Designing a minibinder for a Nocardioides DUF7674 domain-containing protein

The starting design is an 81-residue minibinder that meets its target, a DUF7674 domain-containing protein from Nocardioides, with two helices and the loop between them.

Target sequence: MSDEYQAFIDAVLEAAPEVGDALRAQGEDTAPDLEIPVLWLGLVGRAVATCLPRMSPDVASRVFGTVEHHLAHGSESMSTAVATGFLESVAGAVSADRLAPDLLAGVLGPESRAYIDAWDQFTLGRSSLEGS

Starting binder sequence: MSELEELLYENAEKFGDVMYERFKYAGDSVYKYPEKIKKYMKESIEDMLIHKFGVDKEELEDAVELVADVAYEVVLEKLSQ

Modelled complex:
């Protein structure tokens, strides 16, 4: 696992320590997930989605700013893991009615929003974030 | 066999190609954790069935399992190249 994935996860946890508690609360054997980038960042995305409703605006901005930075400027492997792991996981929380669409839409950077919109078009045939 | 089952089977290898793009940076861990990876693949298929086609996942459980098995083998084959 490259240092780039660890740096991303460390930055998220430093901005939002409560995400660490949410990761630990995910209750199944996650040791294999930590060795597989898409799975690891999927767990982080699920944890962030759980915490987001109670996150302060400043904390949410730092978390999703980190996400946006690595999506737009990370290596191919890092941006792929952010997109397919983290962003698909938070989009899944919206689709499952575990996270309000307006709350997620309000924190996403432009590259992150574009990815989720494309993913929603592929899976749902519409954007989950437009409030339709 | 339903039309949706046939569609799943006809696209199993293409689904495997999509899964390869997600796992190609995982290295040897893909070989180490087959059941965890297949679980991820099954969940991806099930989410599509529910959200795009409106079908209960339990209706197609055997087909989903087989497609995930095929997709996993596609991933292993592509990683070995």
């Amino acid at each position: 696992m490259s240092d780039e994935y660890q740096a991303f996860i460390d930055a998220v946890l430093e901005a939002a320590p409560e995400v660490g508690d949410a990761l630990r609360a995910q209750g199944e054997d996650t040791a294999p997930d930590l060795e597989i980038p898409v799975l690891w960042l999927g767990l982080v995305g699920r944890a962030v989605a759980t915490c987001l409703p109670r996150m302060s605006p400043d904390v949410a901005s730092r978390v999703f700013g980190t996400v946006e930075h690595h999506l737009a400027h990370g290596s191919e492997s890092m941006s792929t893991a952010v997109a397919t792991g983290f962003l698909e996981s938070v989009a899944g929380a919206v689709s499952a009615d575990r996270l309000a669409p307006d709350l997620l839409a309000g924190v996403l950077g432009p590259e992150s929003r574009a990815y989720i919109d494309a993913w929603d078009q592929f899976t749902l045939g519409r954007s989950s974030l437009e409030g339709s | 066999m339903s039309e949706l089952e046939e569609l799943l089977y006809e696209n199993a290898e293409k689904f495997g190609d999509v899964m390869y793009e997600r796992f190609k940076y995982a290295g040897d861990s893909v070989y180490k954790y087959p059941e965890k990876i297949k679980k991820y693949m099954k969940e991806s298929i099930e989410d599509m069935l529910i959200h795009k086609f409106g079908v209960d996942k339990e209706e197609l459980e055997d087909a989903v399992e087989l497609v995930a098995d095929v997709a996993y083998e596609v991933v292993l084959e592509k990683l070995s190249q």

On binder helix 1, Arg22 forms a salt bridge with target Glu88, and Phe23 rests against target Ile36 and Val38. The binder's loop reaches target Glu35 and Glu76, while helix 2 touches target Asp33, Val38, Leu39, Phe122 and Leu124.

All structures and binding changes here are computed rather than measured. Every swap is in the binder, and each variant is compared with the parent sequence, the best design so far.

1. Problem: True or false: R22H is predicted to make the design a weaker binder. Solution: False, predicted binding strengthens, and the swap is kept. Arg22 touches target Val38 and Thr84 and pairs with target Glu88. His22 keeps the contact with target Thr84, hydrogen-bonds to target Glu88 and reaches target Trp119. The binder also gains contacts with target Phe122 and Thr123, so the compact ring may let both helices settle closer.

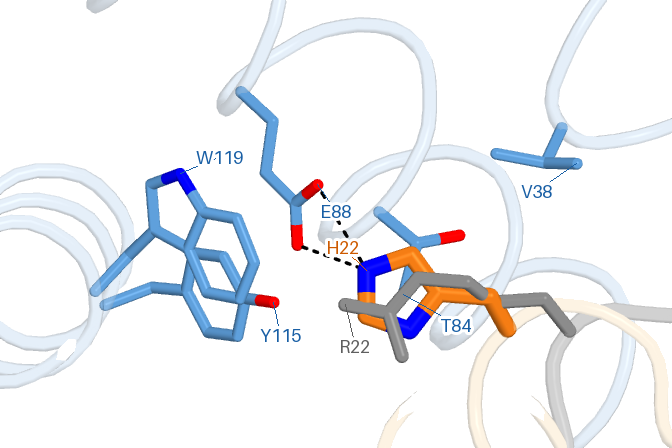
R22H beside target Val38, Thr84, Glu88 and Trp119, with the old side chain gray, the new one orange and target residues blue. The close-ups each come from a single predicted structure, whose polar contacts are dashed; the text counts only contacts that most of the models share.

2. Problem: Does Y40F weaken or strengthen modelled binding? Solution: Neither; it is steady, and the parent sequence stays. On helix 2, Phe40 loses the tyrosine's hydrogen bond to target Glu88 but still covers target Val38 and Leu39. The hydroxyl appears dispensable.

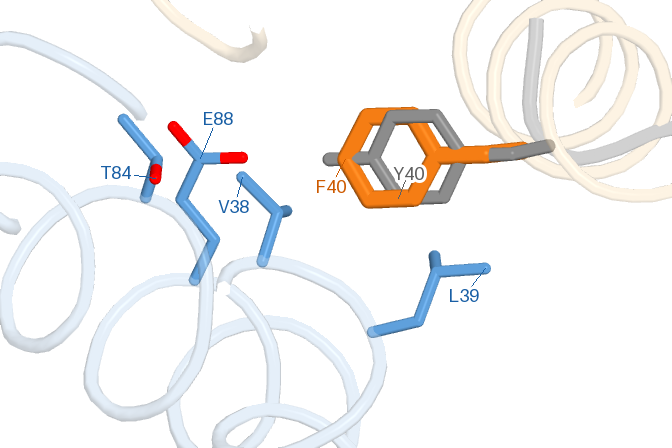
Y40F with target Val38, Leu39, Thr84 and Glu88.

3. Problem: Can Y25R with S29I be regarded as beneficial for predicted engagement? Solution: No, the pair is computed to be highly detrimental and is dropped. In the parent's loop, Tyr25 lies along target Glu76, Ser77 and Thr80, and Ser29 hydrogen-bonds to the backbone of target Glu35. The variant cannot be placed reliably. Losing the ring, the small polar side chain or both may be responsible.

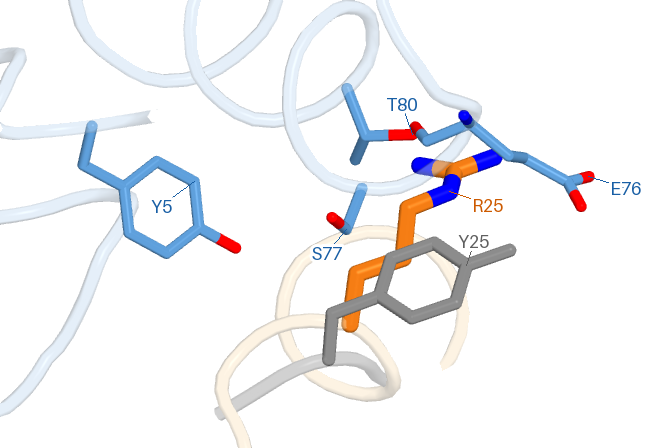
Y25R laid onto the earlier design's pose, near target Glu76, Ser77 and Thr80.

4. Problem: Do H22V, K24G, Y40N and H51D bring about stronger predicted binding than the parent sequence has? Solution: No, predicted binding weakens greatly, and none is kept. The swaps remove binder rings facing target Glu88 and Trp119 (His22), target Val38 and Leu39 (Tyr40), and target Leu124 (His51). Binder Lys24 only grazes target Glu76, though glycine could loosen helix 1. The new arrangement is uncertain, and no single swap can be blamed.

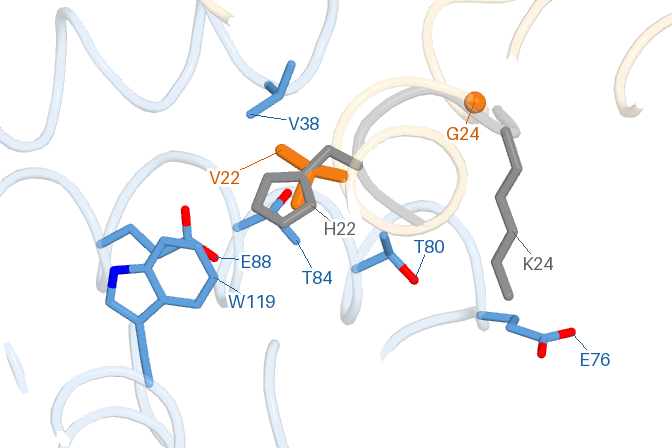
H22V and K24G laid onto the earlier design's pose, near target Glu76, Thr84, Glu88 and Trp119.

5. Problem: Is the Y25D variant expected to hold the target more tightly? Solution: Seemingly not; its predicted grip loosens sharply, and it is discarded. No dependable bound structure emerges. Aspartate probably fails both by removing a broad ring and by bringing negative charge near target Glu76.

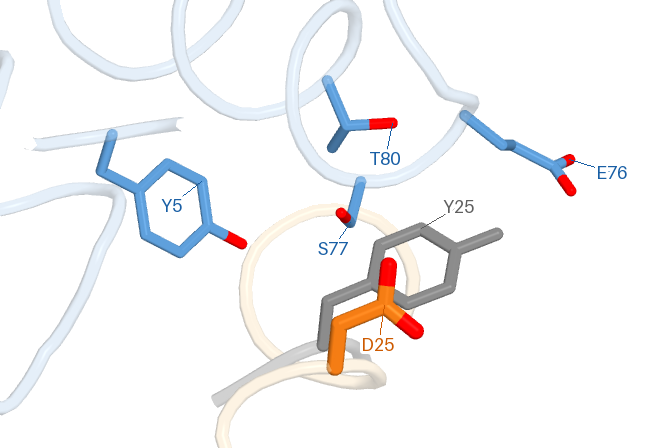
Y25D laid onto the earlier design's pose, near target Glu76, Ser77 and Thr80.

6. Problem: Is the variant with H22P and Y25M a stronger binder in the prediction? Solution: No, it is modelled as far weaker and is set aside. Proline cannot reproduce the hydrogen bond from binder His22 to target Glu88 and may distort helix 1, while methionine replaces the loop's flat ring with a flexible chain. Either could matter, and the variant's placement is too doubtful to tell.

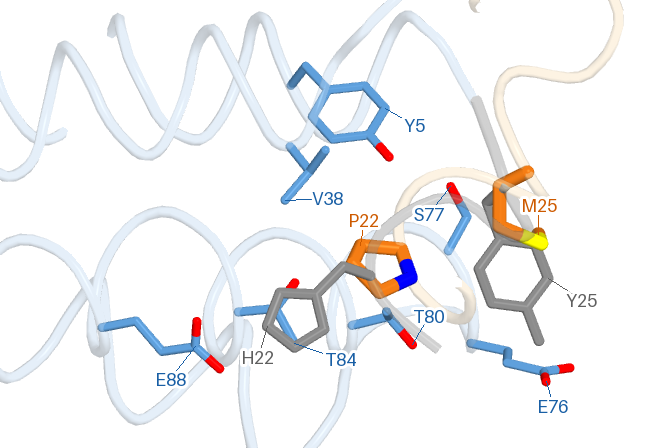
H22P and Y25M with target Glu76, Ser77, Thr80, Thr84 and Glu88.

7. Problem: True or false: Y25F weakens predicted binding. Solution: False; computed binding barely shifts, and the parent sequence stands. Phe25 still lies against target Glu76, Ser77 and Thr80, without the tyrosine's hydrogen bond to that glutamate. Set beside Y25D, this suggests that the ring matters more than its hydroxyl.

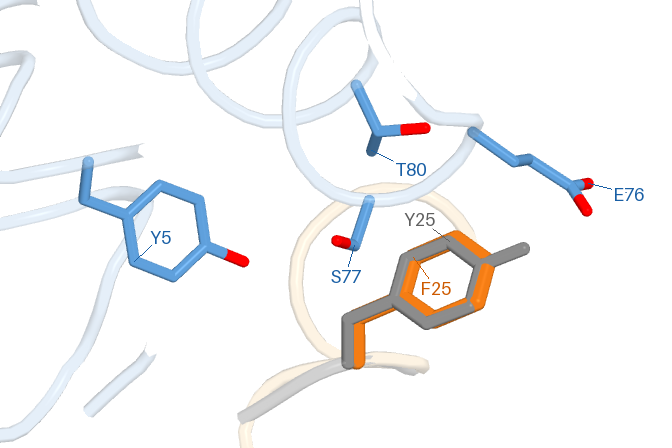
Y25F with target Tyr5, Glu76, Ser77 and Thr80.

8. Problem: Do K14E and S44P weaken or strengthen computed binding? Solution: They strengthen it in the prediction, and both carry forward. Neither old residue touches the target consistently. Now Glu14 on helix 1 meets target Phe122, and Pro44 on helix 2 meets target Trp119. Binder Phe15, Met19 and Phe23 gain contacts with target Phe122, Trp119 and Leu39, respectively. Proline often disrupts helices, but fuller coverage of this aromatic patch may outweigh that cost. Neither swap is tested alone.

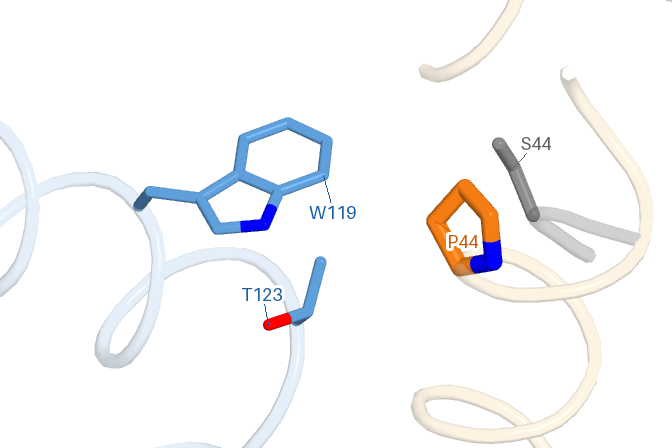
S44P with target Trp119 and Thr123.

9. Problem: Can Y9R, Y25F and F53Y be regarded as beneficial for modelled engagement? Solution: Yes, they are predicted to be beneficial, and all join the parent sequence. Binder positions 9 (helix 1) and 53 (helix 2) make no lasting target contact before or after, and Phe25 stays against target Glu76, Ser77 and Thr80 while losing a hydrogen bond. The contacts do not explain the gain.

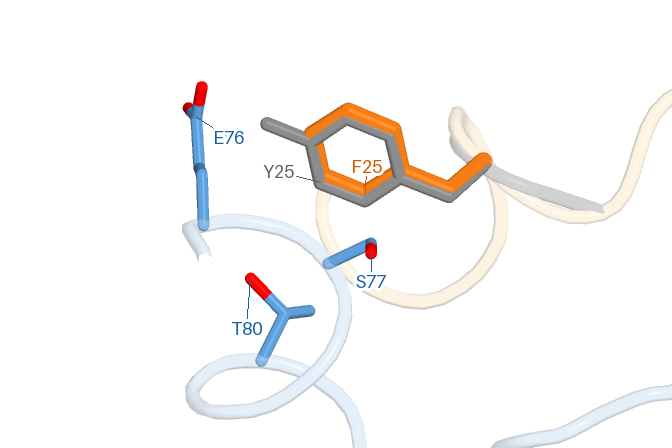
Y25F with target Glu76, Ser77 and Thr80.

10. Problem: Does Y40F bring about stronger predicted binding in this parent sequence? Solution: No; modelled binding roughly matches the parent's, so binder Tyr40 stays. Hydrogen bonds to target Glu88 and the backbone of target Thr84 disappear, while the ring remains on target Val38 and Leu39. Binder Ser29 gains a hydrogen bond to target Glu35. Again, nonpolar contact seems sufficient at position 40.

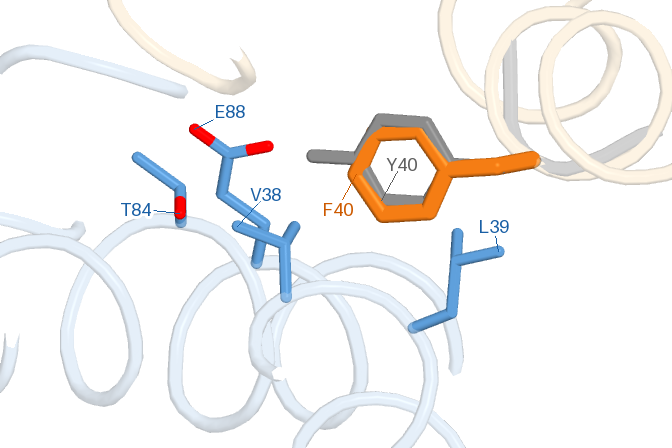
Y40F beside target Val38, Leu39, Thr84 and Glu88.

11. Problem: Is the variant with N11V, A26Y, G27P and Y40F expected to hold on more tightly? Solution: Seemingly yes; its predicted grip tightens, and all four are kept. In the binder's loop, Ala26 only brushes target Ile36, whereas Tyr26 spreads over target Ile36, Pro37 and Val38. Binder Val11 and Pro27 make no steady contact, and Phe40 again gives up the hydroxyl's bonds. Covering that nonpolar stretch plausibly helps, as might a loop stiffened by proline, but the credit belongs to the group.

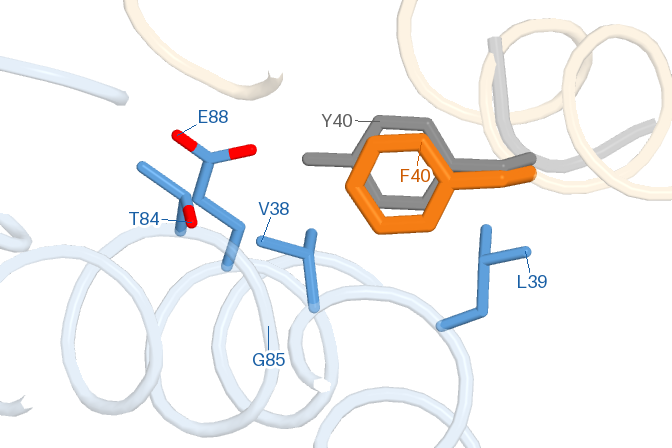
Y40F with target Val38, Leu39, Thr84, Gly85 and Glu88.

12. Problem: Is the variant with E14V and F25Y a stronger predicted binder? Solution: No, it is expected to bind about as well and is not adopted. Val14 scarcely reaches target Phe122, which Glu14 lies against, and binder Met19 leaves target Trp119. Tyr25 covers the same residues as Phe25, consistent with either ring serving.

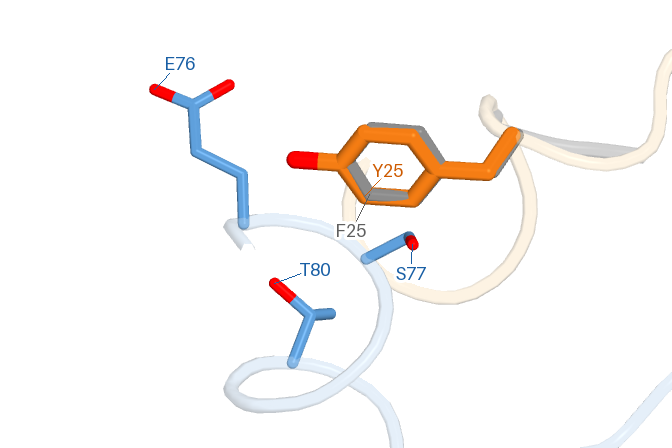
F25Y with target Glu76, Ser77 and Thr80.

13. Problem: True or false: V18P, H22R and Y26E together make a weaker binder in the prediction. Solution: True, predicted binding weakens, and the parent sequence is retained. Pro18 still touches target Phe122 but may strain helix 1. Arg22 restores the salt bridge with target Glu88, although histidine was favored earlier. Glu26 keeps target Pro37 but loses target Ile36 and Val38, and binder Met19 and Lys52 shed contacts too. Any of the swaps could contribute.

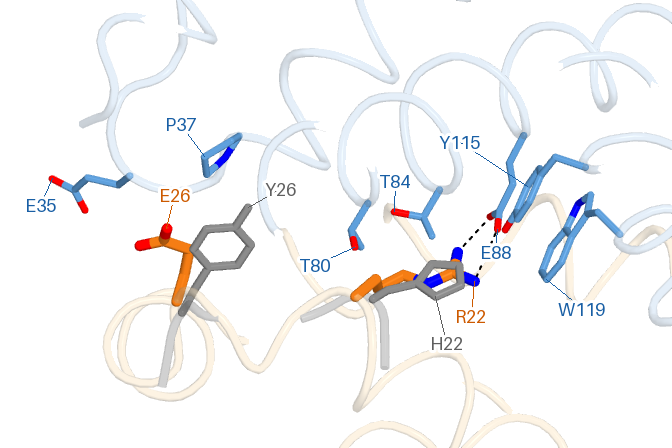
H22R and Y26E with target Pro37, Thr84, Glu88 and Trp119.

14. Problem: Does E43Y weaken or strengthen predicted binding? Solution: Neither; it is computed to hold steady, and the swap is left out. This helix 2 position trades a salt bridge with target Arg98 for packing and a hydrogen bond with target Arg46. Binder Met19 and Lys52 lose touch with target Trp119 and Leu124, respectively, so gains and losses may cancel.

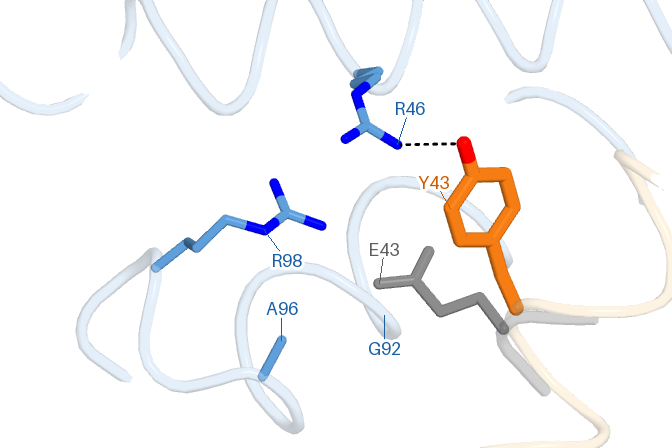
E43Y with target Arg46, Gly92, Ala96 and Arg98.

15. Problem: Can E14D, S29K, I37W and D47W be regarded as beneficial for computed engagement? Solution: No, they are predicted to be detrimental and are dropped. The shorter Asp14 hardly reaches target Phe122, and Lys29 loses serine's hydrogen bond to target Glu35. On helix 2, Trp47 touches target Ser95 and Ala96 but gives up a hydrogen bond to the former and contact with target Leu124. Trp37 extends from target Leu39 to target Ile36 and Val38, while binder Phe23 loses all three, suggesting that the bulky ring crowds it out.

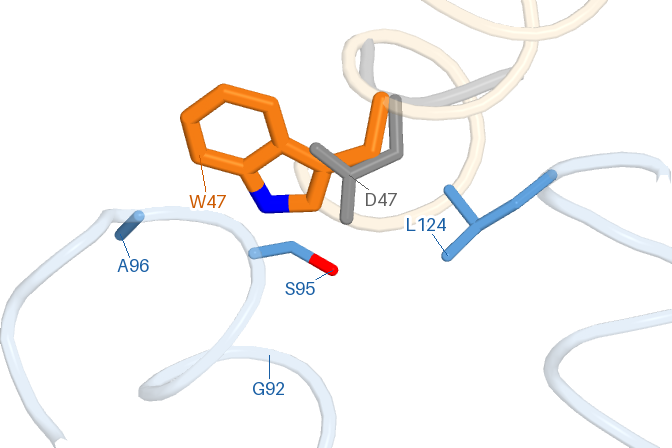
D47W with target Gly92, Ser95, Ala96 and Leu124.

16. Problem: Does P44H bring about stronger modelled binding than the parent sequence has? Solution: No; predicted binding is about equal, and binder Pro44 remains. His44 keeps target Trp119 and adds target Glu88, but contacts elsewhere reshuffle, including loss of the salt bridge from binder Glu43 to target Arg98. Proline itself does not seem essential here.

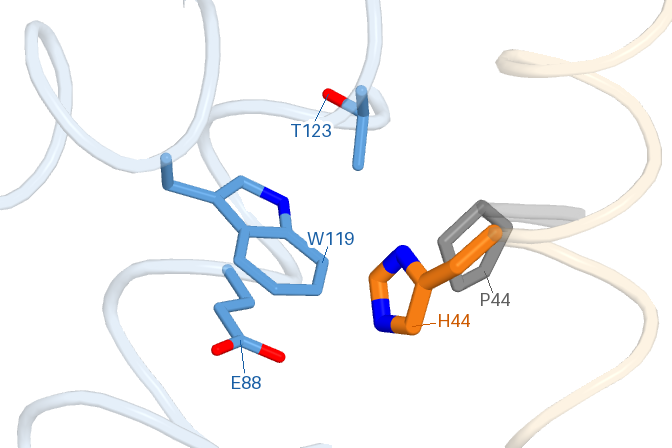
P44H with target Glu88, Trp119 and Thr123.

The best design overall is variant 11, predicted to bind far better than the start, with a confidently modelled interface. It carries Y9R, N11V, K14E, R22H, Y25F, A26Y, G27P, Y40F, S44P and F53Y.

Final binder sequence: MSELEELLREVAEEFGDVMYEHFKFYPDSVYKYPEKIKKFMKEPIEDMLIHKYGVDKEELEDAVELVADVAYEVVLEKLSQ

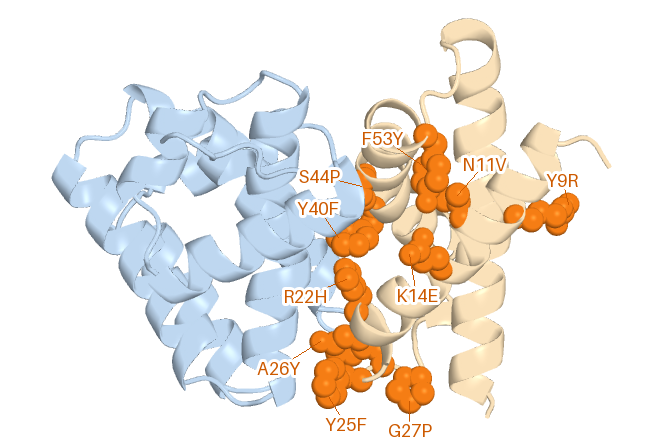
The final complex, with the target pale blue, the binder pale orange and side chains that differ from the start as orange spheres.

The predictions favor a binder that covers two nonpolar patches. Target Ile36 through Leu39 takes aromatic rings at binder positions 23, 26 and 40. Target Trp119 and Phe122 take largely nonpolar contact from binder positions 14, 15, 18, 19, 44 and 48. At binder position 22, facing target Glu88, histidine is favored over arginine, while positions 25 and 40 accept either phenylalanine or tyrosine. Around these, binder lysines 32, 36 and 39 complement the target's acidic residues.

The clearest thing to avoid is aspartate at binder position 25. With less certainty, because the swaps came in groups, the predictions also disfavor removing the rings at 22, 25, 26 or 40, placing proline in helix 1, and crowding helix 2 with tryptophan.